Researcher: The starting design is an antibody Fv against a DUF3127 domain-containing protein from Gammaproteobacteria.

Target sequence: MAYQASGRLHKIFDTEQKSANFQAREFVIEVQDGQYPQMIKFQLVQDKCNLIDGFSEGDMIDVDFDLRGREWNERFFTNLQAWRISHAGEASGGGAASGAASGPASGAAPAGGGAASGDFDDDIPF

Starting design: VH: EVQLVESGGGLVQPGGSLRLSCAASGFTFSDSVMNWVRQAPGKGLEWVGFIVDEDGKVTTEYSTSVKGRFTISRDNSKNTLYLQMNSLRAEDTAVYYCARNLEPPMIEFWGQGTLVTVSS VL: DIQMTQSPSSLSASVGDRVTITCRASSSVQDVHWYQQKPGKAPKLLIYDTRGLMSGVPSRFSGSGSGTDYTLTISSLQPEDFATYYCQQHSSTSITFGQGTKLEIK

This is the structural model for those sequences.
């Protein structure tokens, strides 16, 4: 199932070459949740690391992602693995219907446990 | 460049003990999940165990074939992983690899291995 | 421990052949990783999380599966692909490799 979240690009981290054969890159968006904004971290892997290159901190973006989780040693590591990034309202060009009206609500994904996986990135390279 | 170099292998009698070392460089050792994996001559890979240190909490796990006989430890000040092997048996004869996870449970970085032969 | 059983244990094939190696877990697992090992070398990780390719791995390699049944496929065998292949699972407390599949030139 495809998930989408929208928000303001808050932080773009550098691409990390975790090995000669694996790279990852993280970024954070600010998602409005009533009076409490949520800082939601996403992960790009491999060739997808360059998807954020056309964006700047402060941009309003839409992020399409998968929930990627692993259980290891009774621990749970969750990443919001992004596979497409677009500027908010990008689809309005050329007479196409604007607004990324999609099946799943974007709010369903931002709370999905990904922060716990991020906490181990320095100790366990992900 | 990640490097893992095993040492301490050799010939030992059944029931004996041996300690293997793995010198690590090219990465932040204290933050890494480290593994021992062995391969008997002409046979497949067998995971031996891992060690991880998370904010002062050290966790180890072992395969059932070695639990109670083998102990994995690390010295972060020396960037060195250890395998203490006790009560050795002929079936423990193998090349022992030191290995580092890329991401748990993905093992990507492997040393060259050190041979342990358990024979009378 | 979850046991991983690979089939076949050995296989002879020609350059250009399509090869399929299977790995069956004794109980359901989330994902399987695939390793290639050439004689005298340490294993090399090819496929992570069932279907993700490591950088530099040719697109002729693919992985699939879920639950207890997982497959590594090489769509058109090349000379450098003759090696031993291992699947790997993990549980909350252990890691298990399959016994290996030796792929030999016919």
């Amino acid at each position: 199932m495809a998930y989408q979240a929208s928000g303001r690009l808050h932080k773009i981290f550098d691409t990390e070459q975790k090995s000669a054969n694996f790279q990852a890159r993280e970024f954070v968006i600010e998602v409005q949740d009533g009076q409490y904004p949520q800082m939601i971290k996403f992960q790009l892997v491999q060739d997808k690391c360059n998807l954020i290159d056309g964006f700047s901190e402060g941009d309003m973006i839409d992020v399409d992602f998968d929930l990627r989780g692993r259980e290891w040693n009774e621990r749970f590591f969750t990443n919001l693995q992004a596979w497409r990034i677009s500027h908010a309202g990008e689809a309005s060009g050329g007479g196409a219907a604007s607004g990324a009206a999609s099946g799943p609500a974007s709010g369903a994904a931002p709370a999905g446990g990904g922060a716990a996986s991020g906490d181990f990135d320095d100790d366990i390279p992900f | 460049e990640v490097q893992l170099v095993e040492s301490g292998g050799g010939l030992v009698q059944p029931g004996g003990s041996l300690r293997l070392s793995c010198a690590a460089s090219g990465f932040t050792f204290s933050d890494s999940v480290m593994n021992w994996v062995r391969q008997a001559p002409g046979k497949g890979l067998e995971w031996v165990g891992f060690i991880v240190d998370e904010d002062g909490k050290v966790t180890t796990e072992y395969s059932t074939s070695v639990k109670g006989r083998f102990t994995i430890s690390r010295d972060n000040s020396k960037n060195t992983l250890y395998l203490q092997m006790n009560s050795l048996r002929a079936e423990d004869t193998a090349v022992y690899y030191c290995a580092r996870n890329l991401e748990p449970p993905m093992i990507e970085f492997w040393g060259q291995g050190t041979l342990v032969t358990v024979s009378s | 421990d979850i046991q991983m059983t690979q089939s076949p244990s050995s296989l002879s094939a020609s350059v250009g052949d399509r090869v399929t190696i299977t790995c069956r877990a004794s109980s359901s697992v989330q994902d399987v990783h695939w390793y290639q090992q050439k004689p005298g070398k340490a294993p090399k990780l090819l496929i992570y999380d069932t279907r993700g390719l490591m950088s530099g791995v040719p697109s002729r390699f693919s992985g699939s599966g879920s639950g207890t049944d997982y497959t590594l496929t090489i769509s058109s065998l090349q000379p450098e692909d003759f090696a031993t292949y291992y699947c790997q699972q993990h549980s909350s407390t252990s890691i298990t490799f399959g016994q290996g599949t030796k792929l030999e030139i016919k």

How does it sit on the target?

Modeller: The predictions give it no reliable placement. All structures and outcomes here come from computation, not experiment. HC and LC mark the antibody's heavy and light chains, other residues belong to the target, and numbering is sequential along each chain.

Researcher: What happens with HC Leu102Gly in CDR-H3 and LC Ser55Thr in CDR-L2?

Modeller: This mutant scores below the start. Glycine removes a hydrophobic side chain and may loosen CDR-H3, while threonine adds a methyl group. Neither design settles on the target, so contacts cannot explain the result.

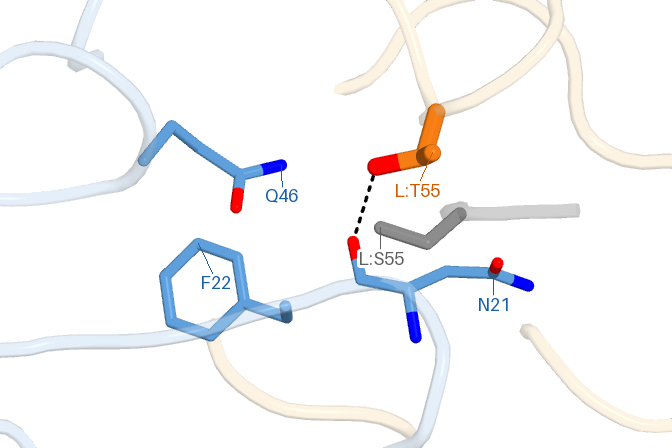
LC Ser55Thr is shown with the old side chain in gray, the new one in orange, and target Asn21, Phe22 and Gln46 in blue. Here and below, any dashes link polar atoms that lie close in one sampled model; only those that persist from model to model count as bonds in the text.

Researcher: And HC Pro104Val in CDR-H3, with LC Tyr48Leu in the framework?

Modeller: That pair is predicted to be damaging. Valine frees the backbone from proline's ring, and leucine replaces an aromatic side chain with an aliphatic one. The placement remains uncertain, as does the cause.

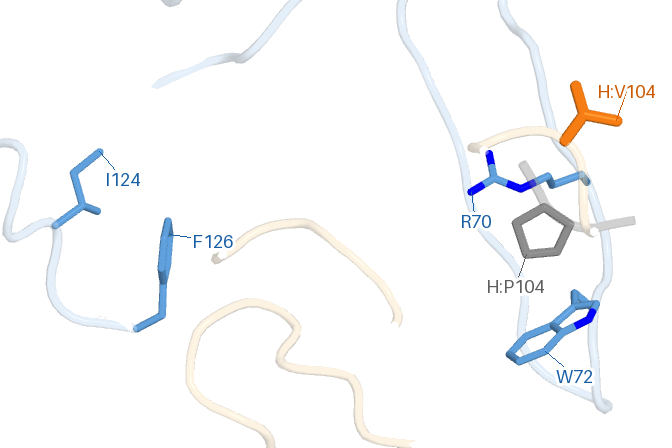
HC Pro104Val is shown with target Arg70, Trp72, Ile124 and Phe126.

Researcher: What about LC Tyr48Asp with its CDR-L2 neighbour, LC Asp49Pro?

Modeller: It also scores below the start. The mutations remove a ring, move a negative charge and constrain the backbone, but there are no dependable contacts to interpret.

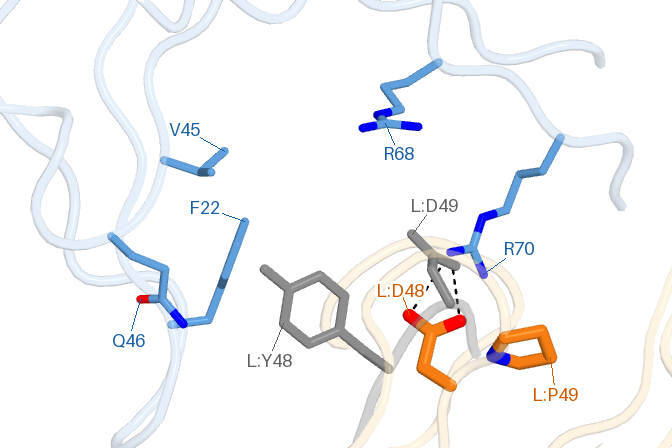
LC Tyr48Asp and LC Asp49Pro appear with target Phe22, Val45, Gln46, Arg68 and Arg70.

Researcher: How does HC Phe50Trp in CDR-H2 fare with LC Tyr48Arg?

Modeller: The pair is predicted to be tolerated, scoring about level with the start. A larger ring and a new positive charge still produce no clear pose, and the start remains the best design so far.

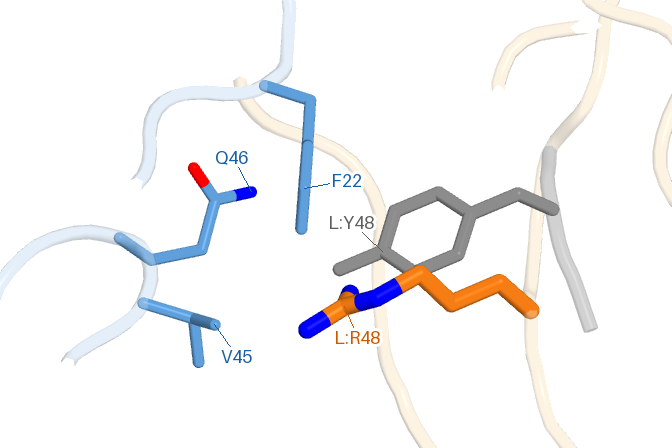
LC Tyr48Arg is drawn with target Phe22, Val45 and Gln46.

Researcher: And HC Leu102Arg with LC Ser92Ile in CDR-L3?

Modeller: This mutant scores below the start. One position trades a hydrophobic side chain for a charged one, and the other trades a hydroxyl for hydrophobic bulk. Without a settled pose, the reason stays open.

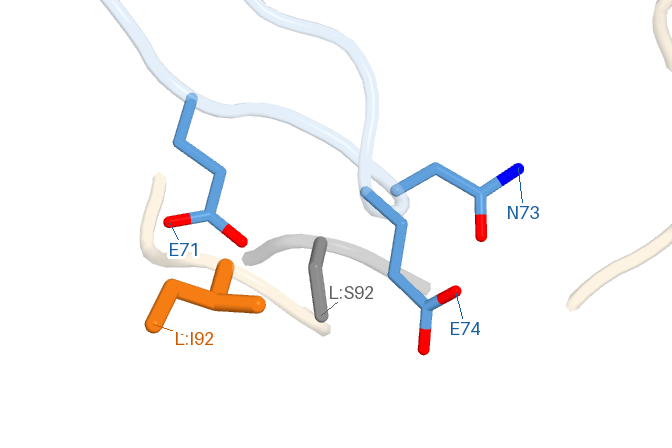
LC Ser92Ile appears with target Glu71, Asn73 and Glu74.

Researcher: What do HC Phe50Tyr and HC Pro104Phe do?

Modeller: Together they score far above the start, giving the new best design so far. The antibody now has a defined pose. HC Tyr50 hydrogen-bonds to target Trp72 and Asn73, and both new rings rest against Trp72. Tryptophan's broad face suits aromatic partners, and tyrosine offers a hydroxyl that phenylalanine lacks. These contacts plausibly anchor the pose, though neither mutation can be credited alone.

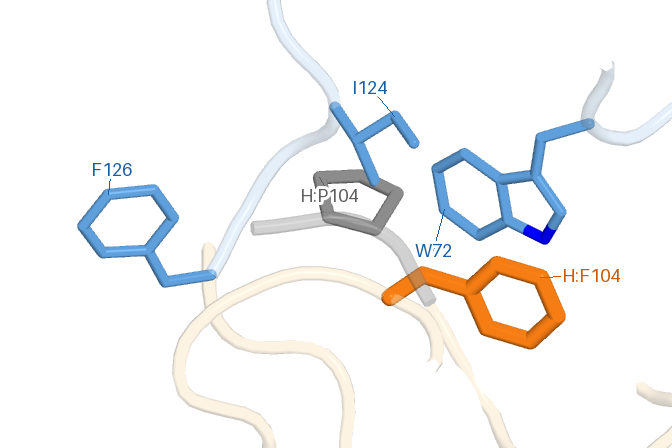
HC Pro104Phe is shown with target Trp72, Ile124 and Phe126.

Researcher: On that design, what about HC Glu54Leu in CDR-H2 and HC Pro105Glu in CDR-H3?

Modeller: The pair is predicted to be advantageous and is carried forward. HC Glu54's salt bridge to target Arg75 gives way to leucine packing against Asn73, while HC Asp55 takes over the bridge. HC Pro105 lies against Arg70, whereas the glutamate only grazes Trp72.

Elsewhere, HC Tyr50 loses its contacts with Trp72 and HC Glu103 its salt bridge to Arg70, but HC Phe104 now reaches Arg70 and Phe77. Fuller seating of that ring may outweigh the losses.

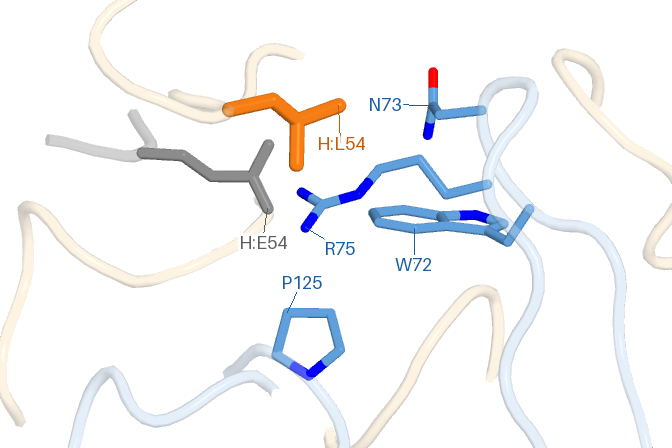
HC Glu54Leu is drawn with target Trp72, Asn73, Arg75 and Pro125.

Researcher: What follows from HC Val33Thr in CDR-H1 with LC Asp49Pro?

Modeller: This mutant scores far below the best design so far. Beforehand, HC Val33 touches target Trp72 and LC Asp49 forms salt bridges with Arg68 and Arg70; afterwards, no reliable pose remains. Proline cannot pair with arginine, and threonine puts a hydroxyl into a nonpolar contact, so either could contribute.

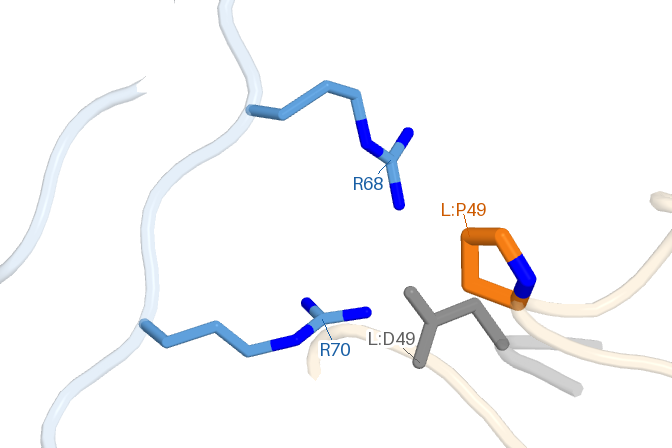
LC Asp49Pro appears with target Arg68 and Arg70.

Researcher: And HC Val33Ile with HC Phe104Pro?

Modeller: The combination is predicted to be damaging. Isoleucine keeps valine's contact with target Trp72. HC Phe104, however, spans Arg70, Trp72, Phe77 and Pro125, and proline retains only Trp72. LC Ser92 also loses a hydrogen bond to the Glu74 backbone. New packing of HC Tyr50 against Trp72 and HC Glu105 against Arg70 apparently fails to compensate.

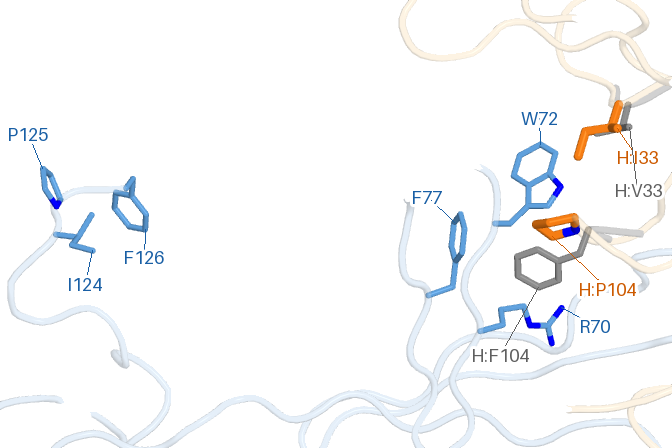
HC Phe104Pro and HC Val33Ile are shown with target Arg70, Trp72, Phe77, Ile124, Pro125 and Phe126.

Researcher: What about HC Val33Ala and HC Phe104Thr at those same positions?

Modeller: They score below the best design so far. Both smaller side chains still meet target Trp72, but threonine misses Arg70, Phe77 and Pro125. The antibody shifts, and HC Met106 comes against Phe22. This again suggests that the site favors a large ring at HC position 104, although HC Val33 changes in both mutants too.

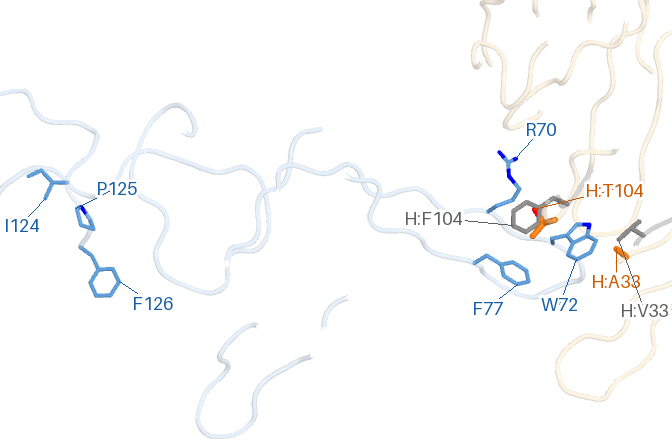
HC Phe104Thr and HC Val33Ala appear with target Arg70, Trp72, Phe77, Ile124, Pro125 and Phe126.

Researcher: How does LC Tyr48Asp do with LC Leu53Trp in CDR-L2?

Modeller: It is predicted to be severely damaging. In the best design so far, LC Tyr48 lies against target Phe22 and Gln46, and the LC Leu53 backbone hydrogen-bonds to Gln46. The mutant cannot be placed with confidence. Aspartate is probably a poor partner for Phe22, and tryptophan may crowd the backbone contact.

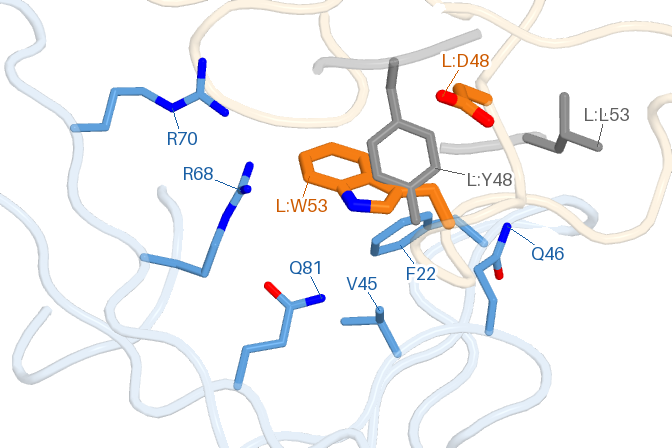
LC Leu53Trp and LC Tyr48Asp are laid onto the earlier design's pose, with target Phe22, Val45, Gln46, Arg68, Arg70 and Gln81.

Researcher: And HC Asp53Asn in CDR-H2 with HC Glu103Ala in CDR-H3?

Modeller: This mutant scores above the best design so far and replaces it. HC Asp53 has no consistent target contact, and asparagine only brushes Asp121. HC Glu103 gives up a salt bridge to Lys18, while alanine nestles against Pro125 and Phe126. A small nonpolar side chain seems to suit those residues, and removing two negative charges may ease repulsion from the target's acidic tail.

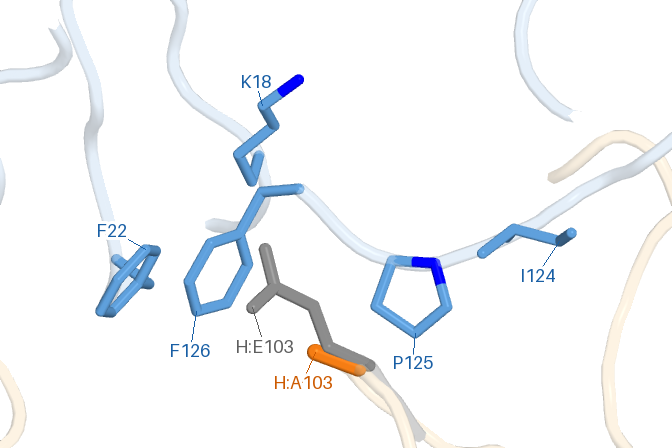
HC Glu103Ala is drawn with target Lys18, Phe22, Ile124, Pro125 and Phe126.

Researcher: What happens with HC Glu108Ile and HC Phe109Ala, both in CDR-H3?

Modeller: The result scores far below the best design so far. HC Glu108 hydrogen-bonds to target Ser19 and Asn21, whereas isoleucine simply leans on Lys18 and Ser19. Alanine loses HC Phe109's packing against Ser19.

The pose also moves. HC Tyr50 switches its hydrogen bond from Asn73 to Trp72, HC Thr59 meets Trp72, and HC Arg100 bonds to the Lys18 backbone, but HC Val33 leaves Trp72 and HC Leu54 leaves Asn73. The contacts around Ser19 may therefore help align the other loops.

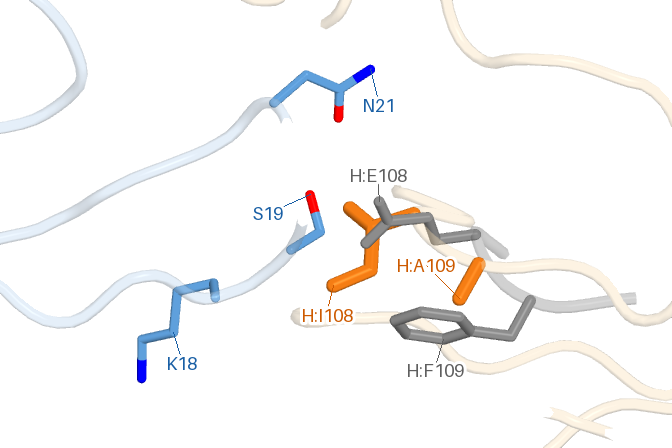
HC Glu108Ile and HC Phe109Ala are shown with target Lys18, Ser19 and Asn21.

Researcher: And LC Asp49Gln with LC Met54Ser, in CDR-L2?

Modeller: That pair is predicted to be strongly damaging, and the pose becomes uncertain. Glutamine lacks the charge that pairs LC Asp49 with target Arg68 and Arg70, and serine is probably too short to replace LC Met54 against Asn21 and Phe22. Their effects cannot be separated here.

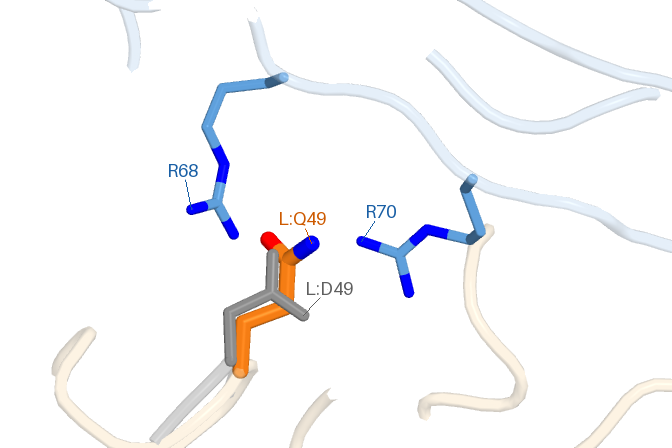
LC Asp49Gln is laid onto the earlier design's pose, with target Arg68 and Arg70.

Researcher: Which design is best overall?

Modeller: The one carrying HC Phe50Tyr, HC Asp53Asn, HC Glu54Leu, HC Glu103Ala, HC Pro104Phe and HC Pro105Glu, with LC unchanged. It scores far above the start, with moderate confidence in its predicted interface.

Final design: VH: EVQLVESGGGLVQPGGSLRLSCAASGFTFSDSVMNWVRQAPGKGLEWVGYIVNLDGKVTTEYSTSVKGRFTISRDNSKNTLYLQMNSLRAEDTAVYYCARNLAFEMIEFWGQGTLVTVSS VL: DIQMTQSPSSLSASVGDRVTITCRASSSVQDVHWYQQKPGKAPKLLIYDTRGLMSGVPSRFSGSGSGTDYTLTISSLQPEDFATYYCQQHSSTSITFGQGTKLEIK

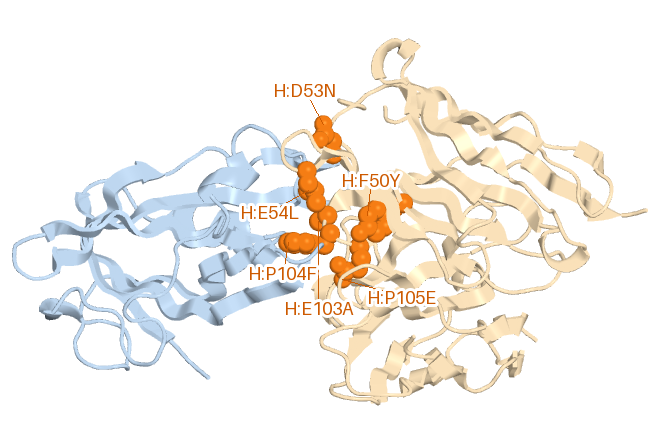
The whole final complex shows the target in pale blue, the binder in pale orange, and side chains that differ from the start as orange spheres.

Researcher: So what does this target want from a binder?

Modeller: The predictions favor aromatic and hydrophobic packing around target Trp72, supplied by HC Phe104, HC Val33 and LC His90, with the phenylalanine also reaching Arg70, Phe77 and Pro125. Beside them, Asn73 takes a hydrogen bond from HC Tyr50 and packing from HC Leu54.

They also favor acids facing the target's arginines. In the final model, LC Asp49 pairs with Arg68 and Arg70, LC Asp31 with Arg68, HC Glu105 with Arg70, and HC Asp55 with Arg75. The target's tail takes different partners: HC Arg100 for Asp123, and nonpolar HC Ala103 and HC Met106 for Phe126. Around Phe22, the favored side chains are bulky and largely hydrophobic, as in LC Tyr48, LC Met54 and HC Leu102, while nearby Ser19 takes a hydrogen bond from HC Glu108 and packing from HC Phe109.

Because the mutations come in pairs, advice on single positions remains an inference. With that limit, the predictions argue against shrinking HC Phe104, removing LC Asp49's charge, putting small polar or acidic residues against Phe22, keeping surplus acids near the target's tail, or stripping away the contacts with Ser19 and Asn21.